# Designing an antibody Fv against a DinB-like domain-containing protein

Target, from the Bacteroidota/Chlorobiota group: MVERPQPAEHIPYYTKYIDLVPETDVILAMSSEIVRTAEYLRSLPQSAGEKRYAPGKWSVKEVVGHMIDTERVMGQRALFFARKTPHALPGYEPDDWVNASTFGKQSMEDLISEFENVRKGHVFMFKGFGPDVWSRKGIGSGNPFTVRALAFIIVGHERHHVAILKERYA

Starting heavy (HC) and light (LC) chains, each numbered sequentially: VH: EVQLVESGGGLVQPGGSLRLSCAASGFTISKRIIHWVRQAPGKGLEWVASILALVDLTYYADSVKGRFTISADTSKNTAYLQMNSLRAEDTAVYYCARVRHYDPTDYWGQGTLVTVSS VL: DIQMTQSPSSLSASVGDRVTITCRASQSVSDYLAWYQQKPGKAPKLLIYSASTLYSGVPSRFSGSRSGTDFTLTISSLQPEDFATYYCQQLLEYPFTFGQGTKVEIK

A model of the two together, with the target as the first chain:
């Protein structure tokens, strides 16, 4: 049986990310995707990190930072729900987080290295989950998620933003 | 220059063992998915096993599961296929390959022949 | 397991002919399909990845397409160097199965 999340495992908003992940082996997908993303980001010219495609839009560094922040949030939700936490978890506002960040002052290489390390930590976390853990669920930002849906969202969200970097920031 | 070089093939009796090596150059082997693919004489391609050593992921075809072990030694930039309890149907040329869905840098070694015969 | 059914198993054609090879997946593989060319005694070479994207250095007479679970490799005008065996492979999930191959022979 294919182990992709069913629609009831998340709200419709996340369908756009999950649809970018046709794989059934999400652990392999997230392991492979970070290598591709890191190779792409390292191929960019030194000045690319400061680039914005329009006034008021995030820089390349801020987009990378947002991917890292989102993955940390989704990874934390997955951990809590895997451990059967009874509490609803808070949401976050991406623009507020980027505005409060130091991403623009960090080097691209530091951001890429952080992304790789965060991903590797999550790969080992998800690998360690037994089969019954993947269907466990909880509430984040008022919305239901299964552990499985969160894993797929991490990969799909990365793919979404890397596509924007390639299409608009080129 | 990306290269993959297989070695370790040869003639072996049924029930015997053999270890194949896939030496990589031009990239870090542990950061890429490495496949072993075999081809019996006059037959098609059959995927055998895969490894992504960075995160300790391994996969095996049902026909070899429990008999073959894929591994990598990052210090030697080399992947291995340990083949135990060999059978006549394991006779094939064994290729190692760096093959990914999106990767324009797809590479195959030249292959190493394994013959299982009494 | 996803089965890849390739047809025909062999065909004969003349230089200049249009050749079409089909690969059918037993379930959806999205665009995660590759086409390879193999000449006798040689390792396979990638022709097409992501179902329809031409690999670098491959002549433009090669093309790939997808309709649902049906995938097609087309050689628009067969050349002498194109007489070989062609394989499809799905790359969505393990086992990463190959089609059984299509041998393209000179008439």
């Amino acid at each position: 049986m294919v182990e992709r999340p069913q629609p009831a495992e998340h709200i419709p908003y996340y369908t756009k990310y999950i649809d970018l992940v046709p794989e059934t082996d999400v652990i392999l997908a997230m392991s492979s995707e970070i290598v591709r993303t890191a190779e792409y980001l390292r191929s960019l010219p030194q000045s690319a990190g400061e680039k914005r495609y329009a006034p008021g839009k995030w820089s390349v560094k801020e987009v990378v930072g947002h991917m890292i922040d989102t993955e940390r949030v989704m990874g934390q939700r997955a951990l809590f729900f895997a451990r059967k936490t009874p509490h609803a978890l808070p949401g976050y506002e991406p623009d507020d987080w980027v505005n409060a960040s130091t991403f623009g002052k960090q080097s691209m290489e530091d951001l890429i290295s952080e992304f790789e390390n965060v991903r590797k930590g999550h790969v080992f976390m998800f690998k360690g989950f037994g089969p019954d853990v993947w269907s466990r669920k909880g509430i984040g930002s008022g919305n239901p998620f299964t552990v499985r849906a969160l894993a797929f969202i991490i990969v799909g969200h990365e793919r979404h933003h890397v596509a924007i970097l390639k299409e608009r920031y080129a | 220059e990306v290269q993959l070089v297989e070695s370790g093939g040869g003639l072996v009796q049924p029930g015997g063992s053999l270890r194949l090596s896939c030496a990589a150059s031009g990239f870090t082997i542990s950061k890429r998915i490495i496949h072993w693919v075999r081809q019996a004489p006059g037959k098609g391609l059959e995927w055998v096993a895969s490894i992504l050593a960075l995160v300790d992921l391994t996969y095996y075809a049902d026909s070899v599961k429990g008999r073959f072990t894929i591994s990598a030694d990052t210090s030697k930039n080399t992947a291995y296929l340990q083949m135990n309890s060999l059978r006549a149907e394991d006779t094939a040329v064994y290729y190692c390959a760096r093959v990914r869905h999106y990767d324009p840098t797809d590479y195959w070694g030249q292959g190493t022949l394994v013959t299982v015969s009494s | 397991d996803i089965q890849m059914t390739q047809s025909p198993s062999s065909l004969s054609a003349s230089v200049g002919d249009r050749v079409t090879i089909t690969c059918r997946a037993s379930q959806s593989v999205s665009d995660y399909l590759a086409w390879y060319q193999q000449k006798p005694g040689k390792a396979p070479k990638l022709l097409i990845y992501s179902a329809s994207t031409l690999y670098s250095g491959v002549p433009s007479r090669f093309s790939g397409s997808r309709s649902g679970t049906d995938f097609t490799l087309t050689i628009s005008s067969l050349q002498p160097e194109d007489f070989a065996t062609y394989y499809c492979q799905q790359l969505l999930e393990y086992p990463f199965t190959f089609g059984q191959g299509t041998k393209v022979e000179i008439k």

All structures and binding effects here are computational predictions rather than laboratory measurements.

## HC CDR2 and the LC loops

Round 1. Is HC D to S at position 56 an improvement over the baseline, our best design so far? D56 makes a backbone hydrogen bond to target K127.

Prediction: No, a large step backward. No reliable binding pose emerges. Serine could make the same backbone bond, so the contacts do not explain this.

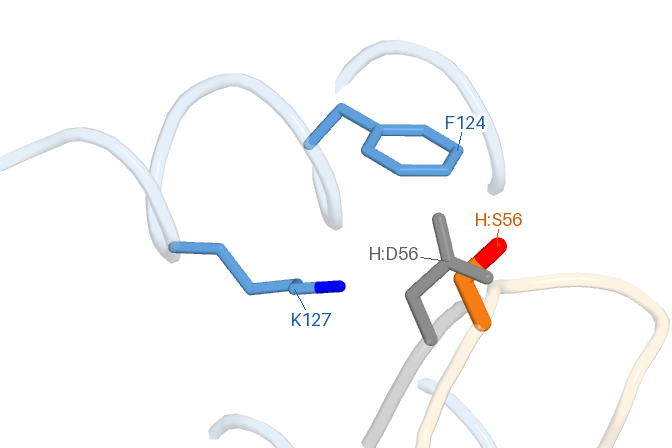
HC D to S at position 56 near target F124 and K127, with the old side chain gray, the new one orange and target residues blue. These views use one predicted model apiece and draw its polar contacts as dashes; some don't hold up in repeat predictions, and the text doesn't count them.

Round 2. Is HC L to F at position 54 beneficial, detrimental or neutral? L54 only grazes target K120 and F124.

Prediction: Beneficial, and this becomes the baseline. F54 packs against target E116 and K120 and forms a backbone hydrogen bond to K120, while HC K31 gains a salt bridge to E116. The broad ring probably covers the hydrocarbon stems of these charged residues better.

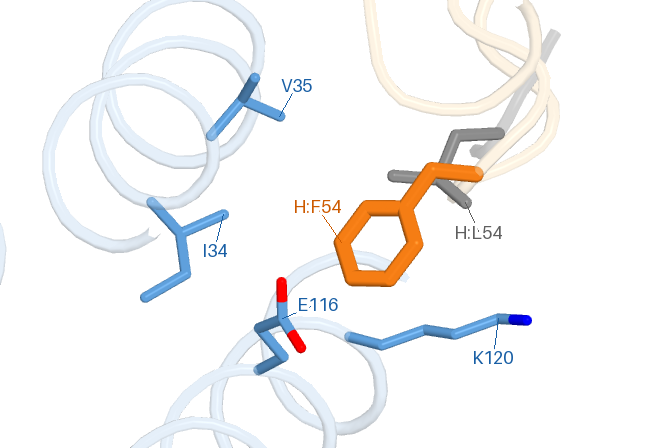
HC L to F at position 54, with target E116 and K120.

Round 3. Would we regret ordering HC L to Y at position 57 with LC Y to F at 32 and L to E at 92? HC L57 rests on target L28. Both LC residues pack against target P22 and E23, and Y32 hydrogen-bonds to E23 and R159.

Prediction: Probably; binding gets much worse, with no dependable pose. Losing the tyrosine hydroxyl and placing an acid near target E23 are both plausible causes.

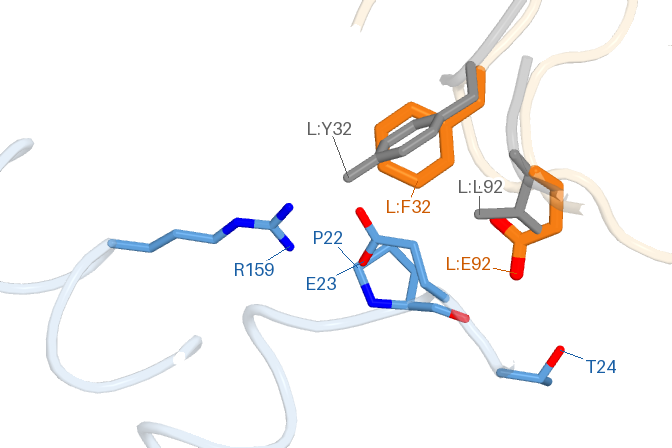
LC Y to F at position 32 and L to E at 92, overlaid on the earlier pose near target P22, E23 and R159.

## HC CDR3, CDR1 and their neighbors

Round 4. Would HC D to R at position 103 loosen the binder's grip? D103 has no lasting target contact.

Prediction: Yes, greatly, and the complex cannot be modelled with confidence. No lost contact accounts for this.

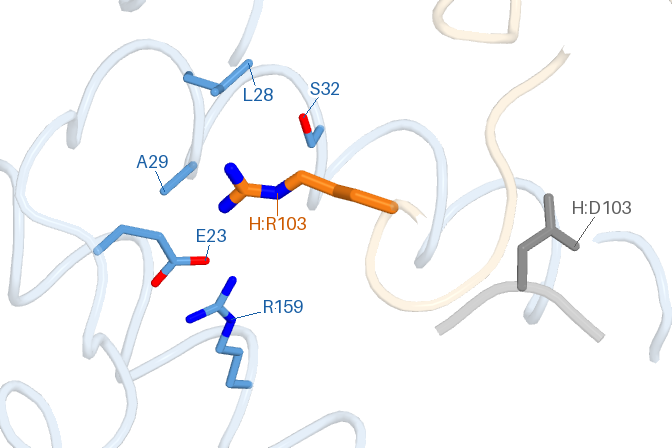
HC D to R at position 103, overlaid on the earlier pose near target E23, S32 and R159.

Round 5. Should we expect improvement from HC Y to D at position 102? Y102 lies against target R36.

Prediction: No, expect no meaningful change; the baseline stays. D102 hardly reaches R36, suggesting that the ring's packing adds little, or that opposite charge compensates.

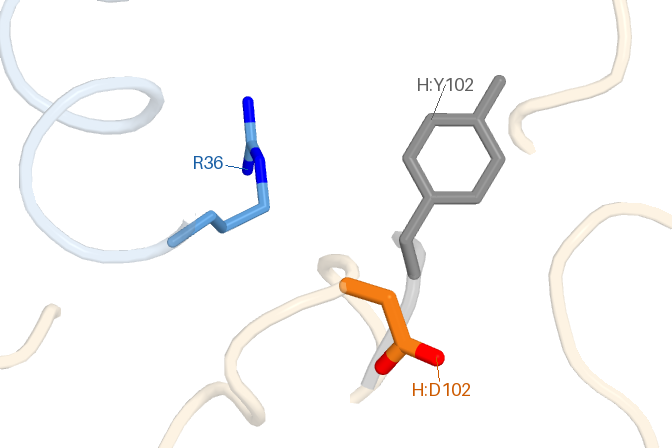
HC Y to D at position 102, with target R36.

Round 6. Do HC K to G at position 31, F to I at 54 and D to Y at 56, plus LC Y to D at 32, improve on the baseline? HC K31 pairs with target E116, HC F54 covers E116 and K120, and HC D56 meets F124 and K127. LC Y32 engages target P22, E23 and R159.

Prediction: No, they are a major setback, leaving no trustworthy pose. Removing a salt bridge and two contacting rings together may be too much.

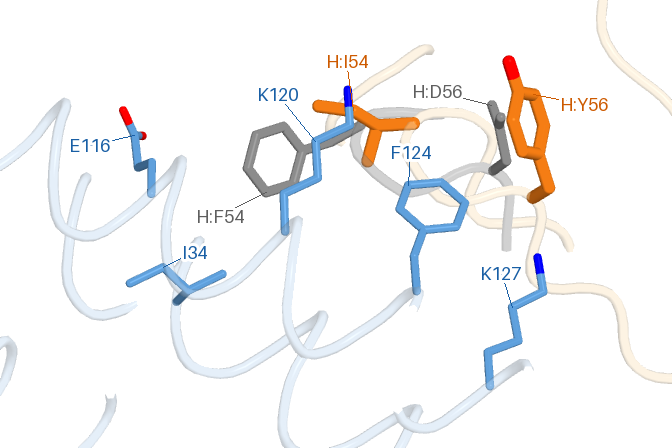
HC D to Y at position 56 and F to I at 54, with target E116, K120, F124 and K127.

Round 7. Which label fits HC I to F at position 33: beneficial, detrimental or neutral? I33 just brushes target L28 and S32.

Prediction: Strongly beneficial, and carried forward. F33 packs against both residues, probably filling space along this helix that isoleucine leaves empty.

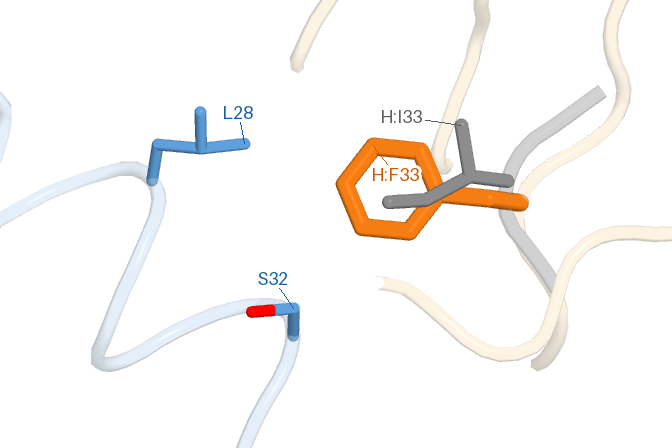
HC I to F at position 33, with target L28 and S32.

Round 8. Is HC K to L at position 31 an order we would regret? K31 forms a salt bridge with target E116 but sits near the like charge of R42.

Prediction: Probably; binding falls sharply. L31 merely skims target V35. The salt bridge apparently outweighs any repulsion from R42.

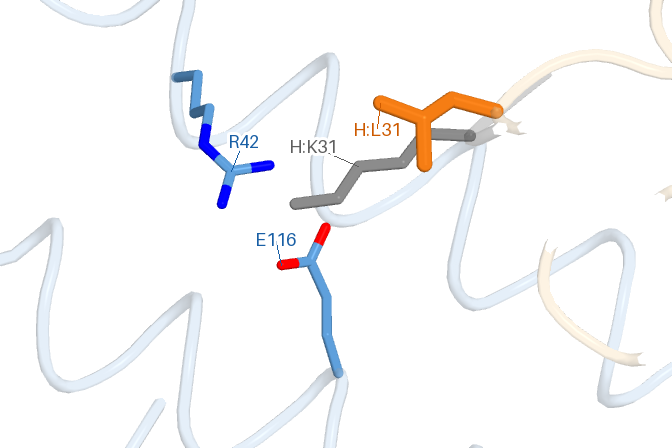
HC K to L at position 31, with target R42 and E116.

Round 9. Would the grip loosen with HC D to R at position 103 and P to A at 104, plus LC E to D at 93? Neither HC residue holds a steady contact; LC E93 hydrogen-bonds to target T24.

Prediction: No, it tightens, and all three replacements are kept. HC R103 forms a salt bridge with target E23, hydrogen-bonds to S32 and packs on L28, despite nearby R159. LC D93 adds bonds to the backbone of target T24 and D25. Arginine alone fares badly in round 4, so context matters: removing proline may free the loop, though HC F33 and LC D93 also differ.

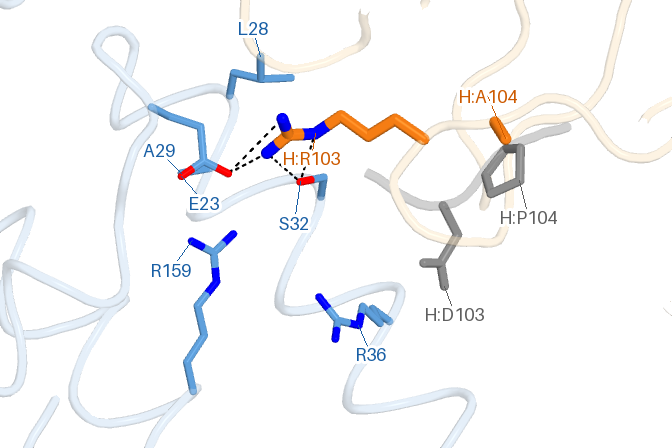
HC D to R at position 103 and P to A at 104, with target E23, L28, S32 and R159.

## Around the target's P22 to E39 stretch

Round 10. Should we expect gains from HC L to S at position 52 with LC L to K at 92 and D to S at 93? HC L52 contacts target S31 and V35, LC L92 covers P22 and E23, and LC D93 bonds to T24 and D25.

Prediction: No, expect a steep decline and no convincing pose. Lost leucine packing and disrupted hydrogen bonds could each contribute.

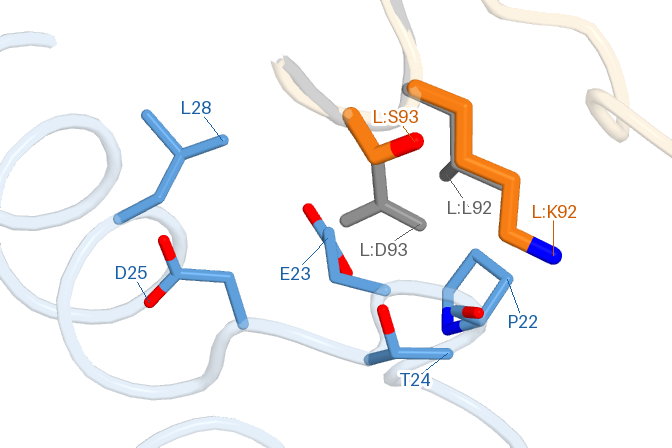
LC L to K at position 92 and D to S at 93, overlaid on the earlier pose near target P22 through D25.

Round 11. Is HC L to M at position 57 an improvement? L57 packs against target I27.

Prediction: No, a step backward. M57 reaches target V123 and K127 as well as I27, so the contacts alone do not explain the decline. Compact leucine may simply fit better.

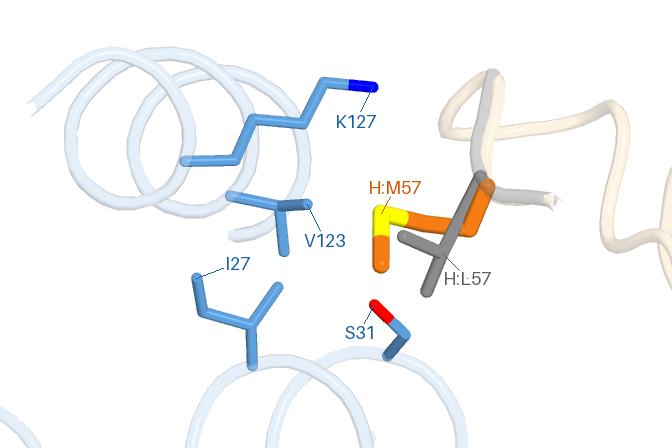
HC L to M at position 57, with target I27, V123 and K127.

Round 12. Are HC R to W at position 32, Y to V at 59 and R to Q at 103 together beneficial, detrimental or neutral? R32 pairs with target E39, Y59 engages D25 and L28, and R103 meets E23, L28 and S32.

Prediction: Strongly detrimental, with the pose left uncertain. Removing two salt bridges and a hydrogen-bonding ring probably leaves too few anchors.

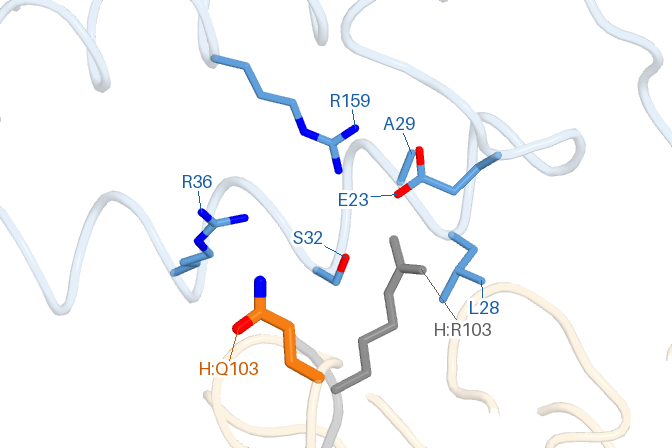
HC R to Q at position 103, overlaid on the earlier pose near target E23, L28 and S32.

Round 13. Would we regret HC R to N at position 32 with LC S to N at 30, Y to F at 32 and F to L at 96? HC R32 pairs with target E39. On the LC, S30 touches target P22, Y32 bonds to E23 and R159, and F96 rests on L28.

Prediction: Probably; binding gets worse. LC N30 and F32 pack on target P22, but HC N32 and LC L96 lose contact. The missing polar bonds and L28 packing likely share the blame.

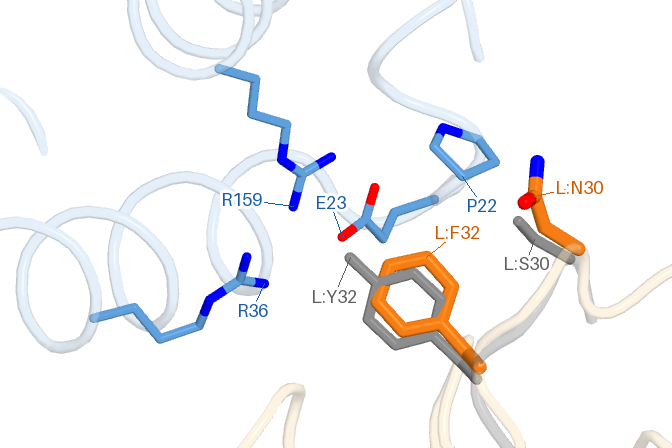
LC Y to F at position 32 and S to N at 30, with target P22, E23 and R159.

Round 14. Would the grip loosen with HC R to S at position 32, F to Y at 33, R to L at 100 and R to Y at 103? R32 and R100 pair with target E39, R103 pairs with E23, and F33 covers L28, S31 and S32.

Prediction: Yes, considerably. HC S32 and L100 disengage, Y33 keeps only target L28, and Y103 lies on R36. Packing seems a poor substitute for the lost salt bridges.

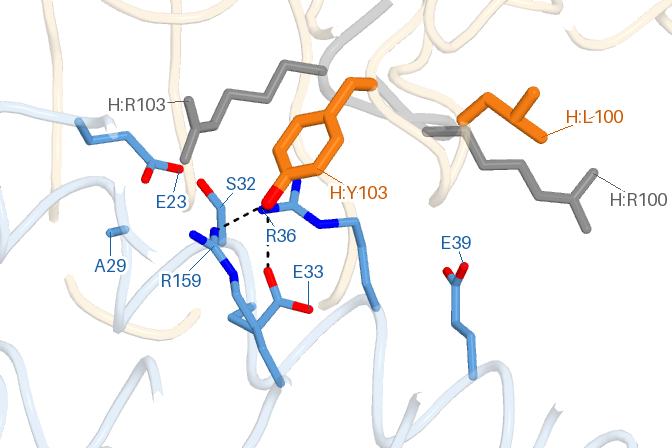
HC R to Y at position 103 and R to L at 100, with target E23, R36 and E39.

## The rim and the charged contacts

Round 15. Should we expect improvement from HC S to L at position 30 and D to S at 56, with LC D to N at 31 and Y to V at 94? HC D56 meets target F124 and K127, and LC Y94 packs on L28. The other two make no steady contact.

Prediction: Yes, improvement expected, giving a new baseline. HC S56 preserves aspartate's contacts, while the other three stay clear of the target, so contacts do not explain the gain. Unlike in round 1, serine is tolerated in this setting.

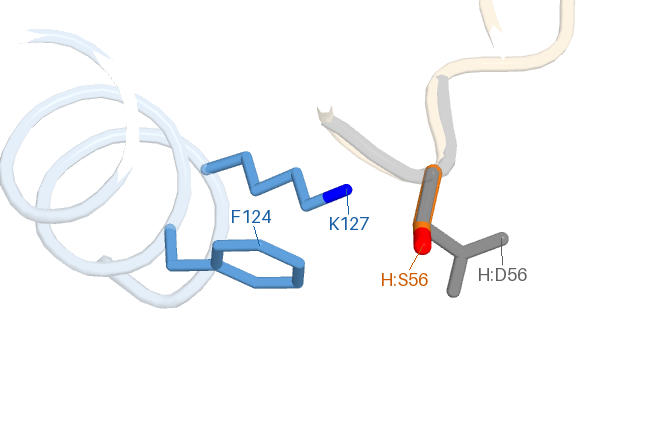
HC D to S at position 56, with target F124 and K127.

Round 16. Do HC R to S at position 32, S to E at 56 and R to N at 103, plus LC Y to W at 32, improve matters? The HC arginines pair with target E39 and E23, HC S56 meets F124 and K127, and LC Y32 bonds to E23 and R159.

Prediction: No, a step backward. HC S32 disengages, E56 keeps serine's contacts, and N103 hydrogen-bonds to target S32 and R36. LC W32 packs on target E23, R36 and R159 without hydrogen bonds. These contacts probably cannot offset the lost salt bridges.

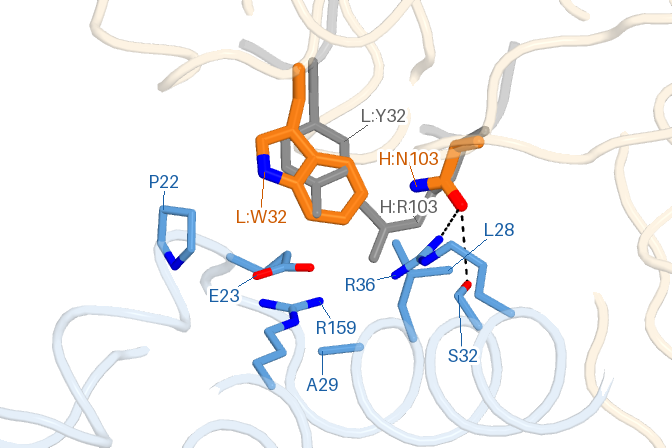
HC R to N at position 103 and LC Y to W at 32, with target E23, S32, R36 and R159.

Round 17. Is HC Y to Q at position 102, with LC S to Y at 30, Y to H at 32 and D to L at 93, beneficial, detrimental or neutral? HC Y102 rests on target R36 and LC S30 on P22. LC Y32 bonds to target E23 and R159, and LC D93 to T24 and D25.

Prediction: Strongly detrimental. LC Y30 still packs on target P22, but the other three make only glancing contact. Given round 5, the lost LC hydrogen bonds are likelier causes than the HC change.

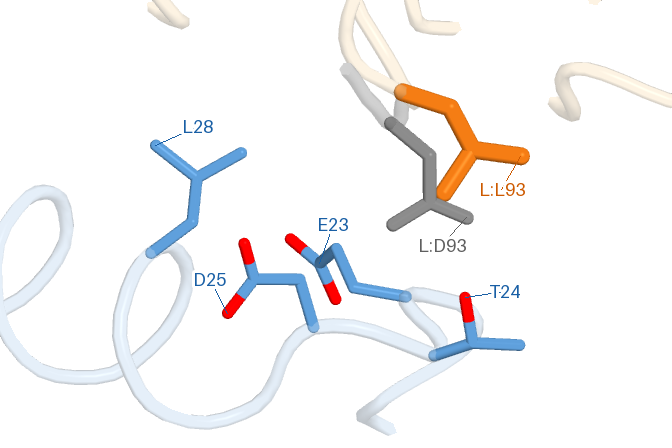
LC D to L at position 93, with target T24 and D25.

## The whole interface

The best design combines the replacements from rounds 2, 7, 9 and 15. It has a confidently modelled interface and is predicted to bind far better than the start.

Final sequences: VH: EVQLVESGGGLVQPGGSLRLSCAASGFTILKRFIHWVRQAPGKGLEWVASILAFVSLTYYADSVKGRFTISADTSKNTAYLQMNSLRAEDTAVYYCARVRHYRATDYWGQGTLVTVSS VL: DIQMTQSPSSLSASVGDRVTITCRASQSVSNYLAWYQQKPGKAPKLLIYSASTLYSGVPSRFSGSRSGTDFTLTISSLQPEDFATYYCQQLLDVPFTFGQGTKVEIK

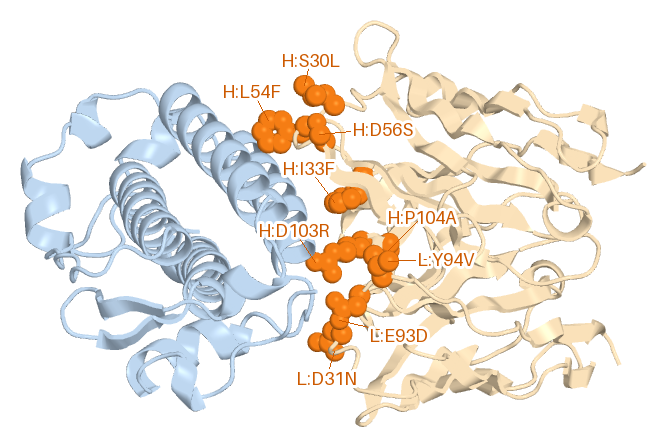
The final complex, with the target pale blue, the binder pale orange and side chains that differ from the start as orange spheres.

The predictions favor phenylalanine at HC 33, against target L28 and S32, and at HC 54, against target E116 and K120. Each helps as a single replacement. Leucine suits HC 57, beside target I27.

They also favor positive side chains facing the target's glutamates: HC K31 for E116, HC R32 and R100 for E39, and HC R103 for E23, the last only in the context reached in round 9. The target's P22 to D25 loop appears to want hydrogen bonds from LC Y32, LC D93 and HC Y59, with packing from LC L92. Apart from HC K31, this support comes from grouped replacements.

HC 102 tolerates aspartate, while serine at HC 56 depends on its surroundings. Avoid trading salt bridges or hydrogen bonds for packing alone, and do not assume that touching more residues means better predicted binding.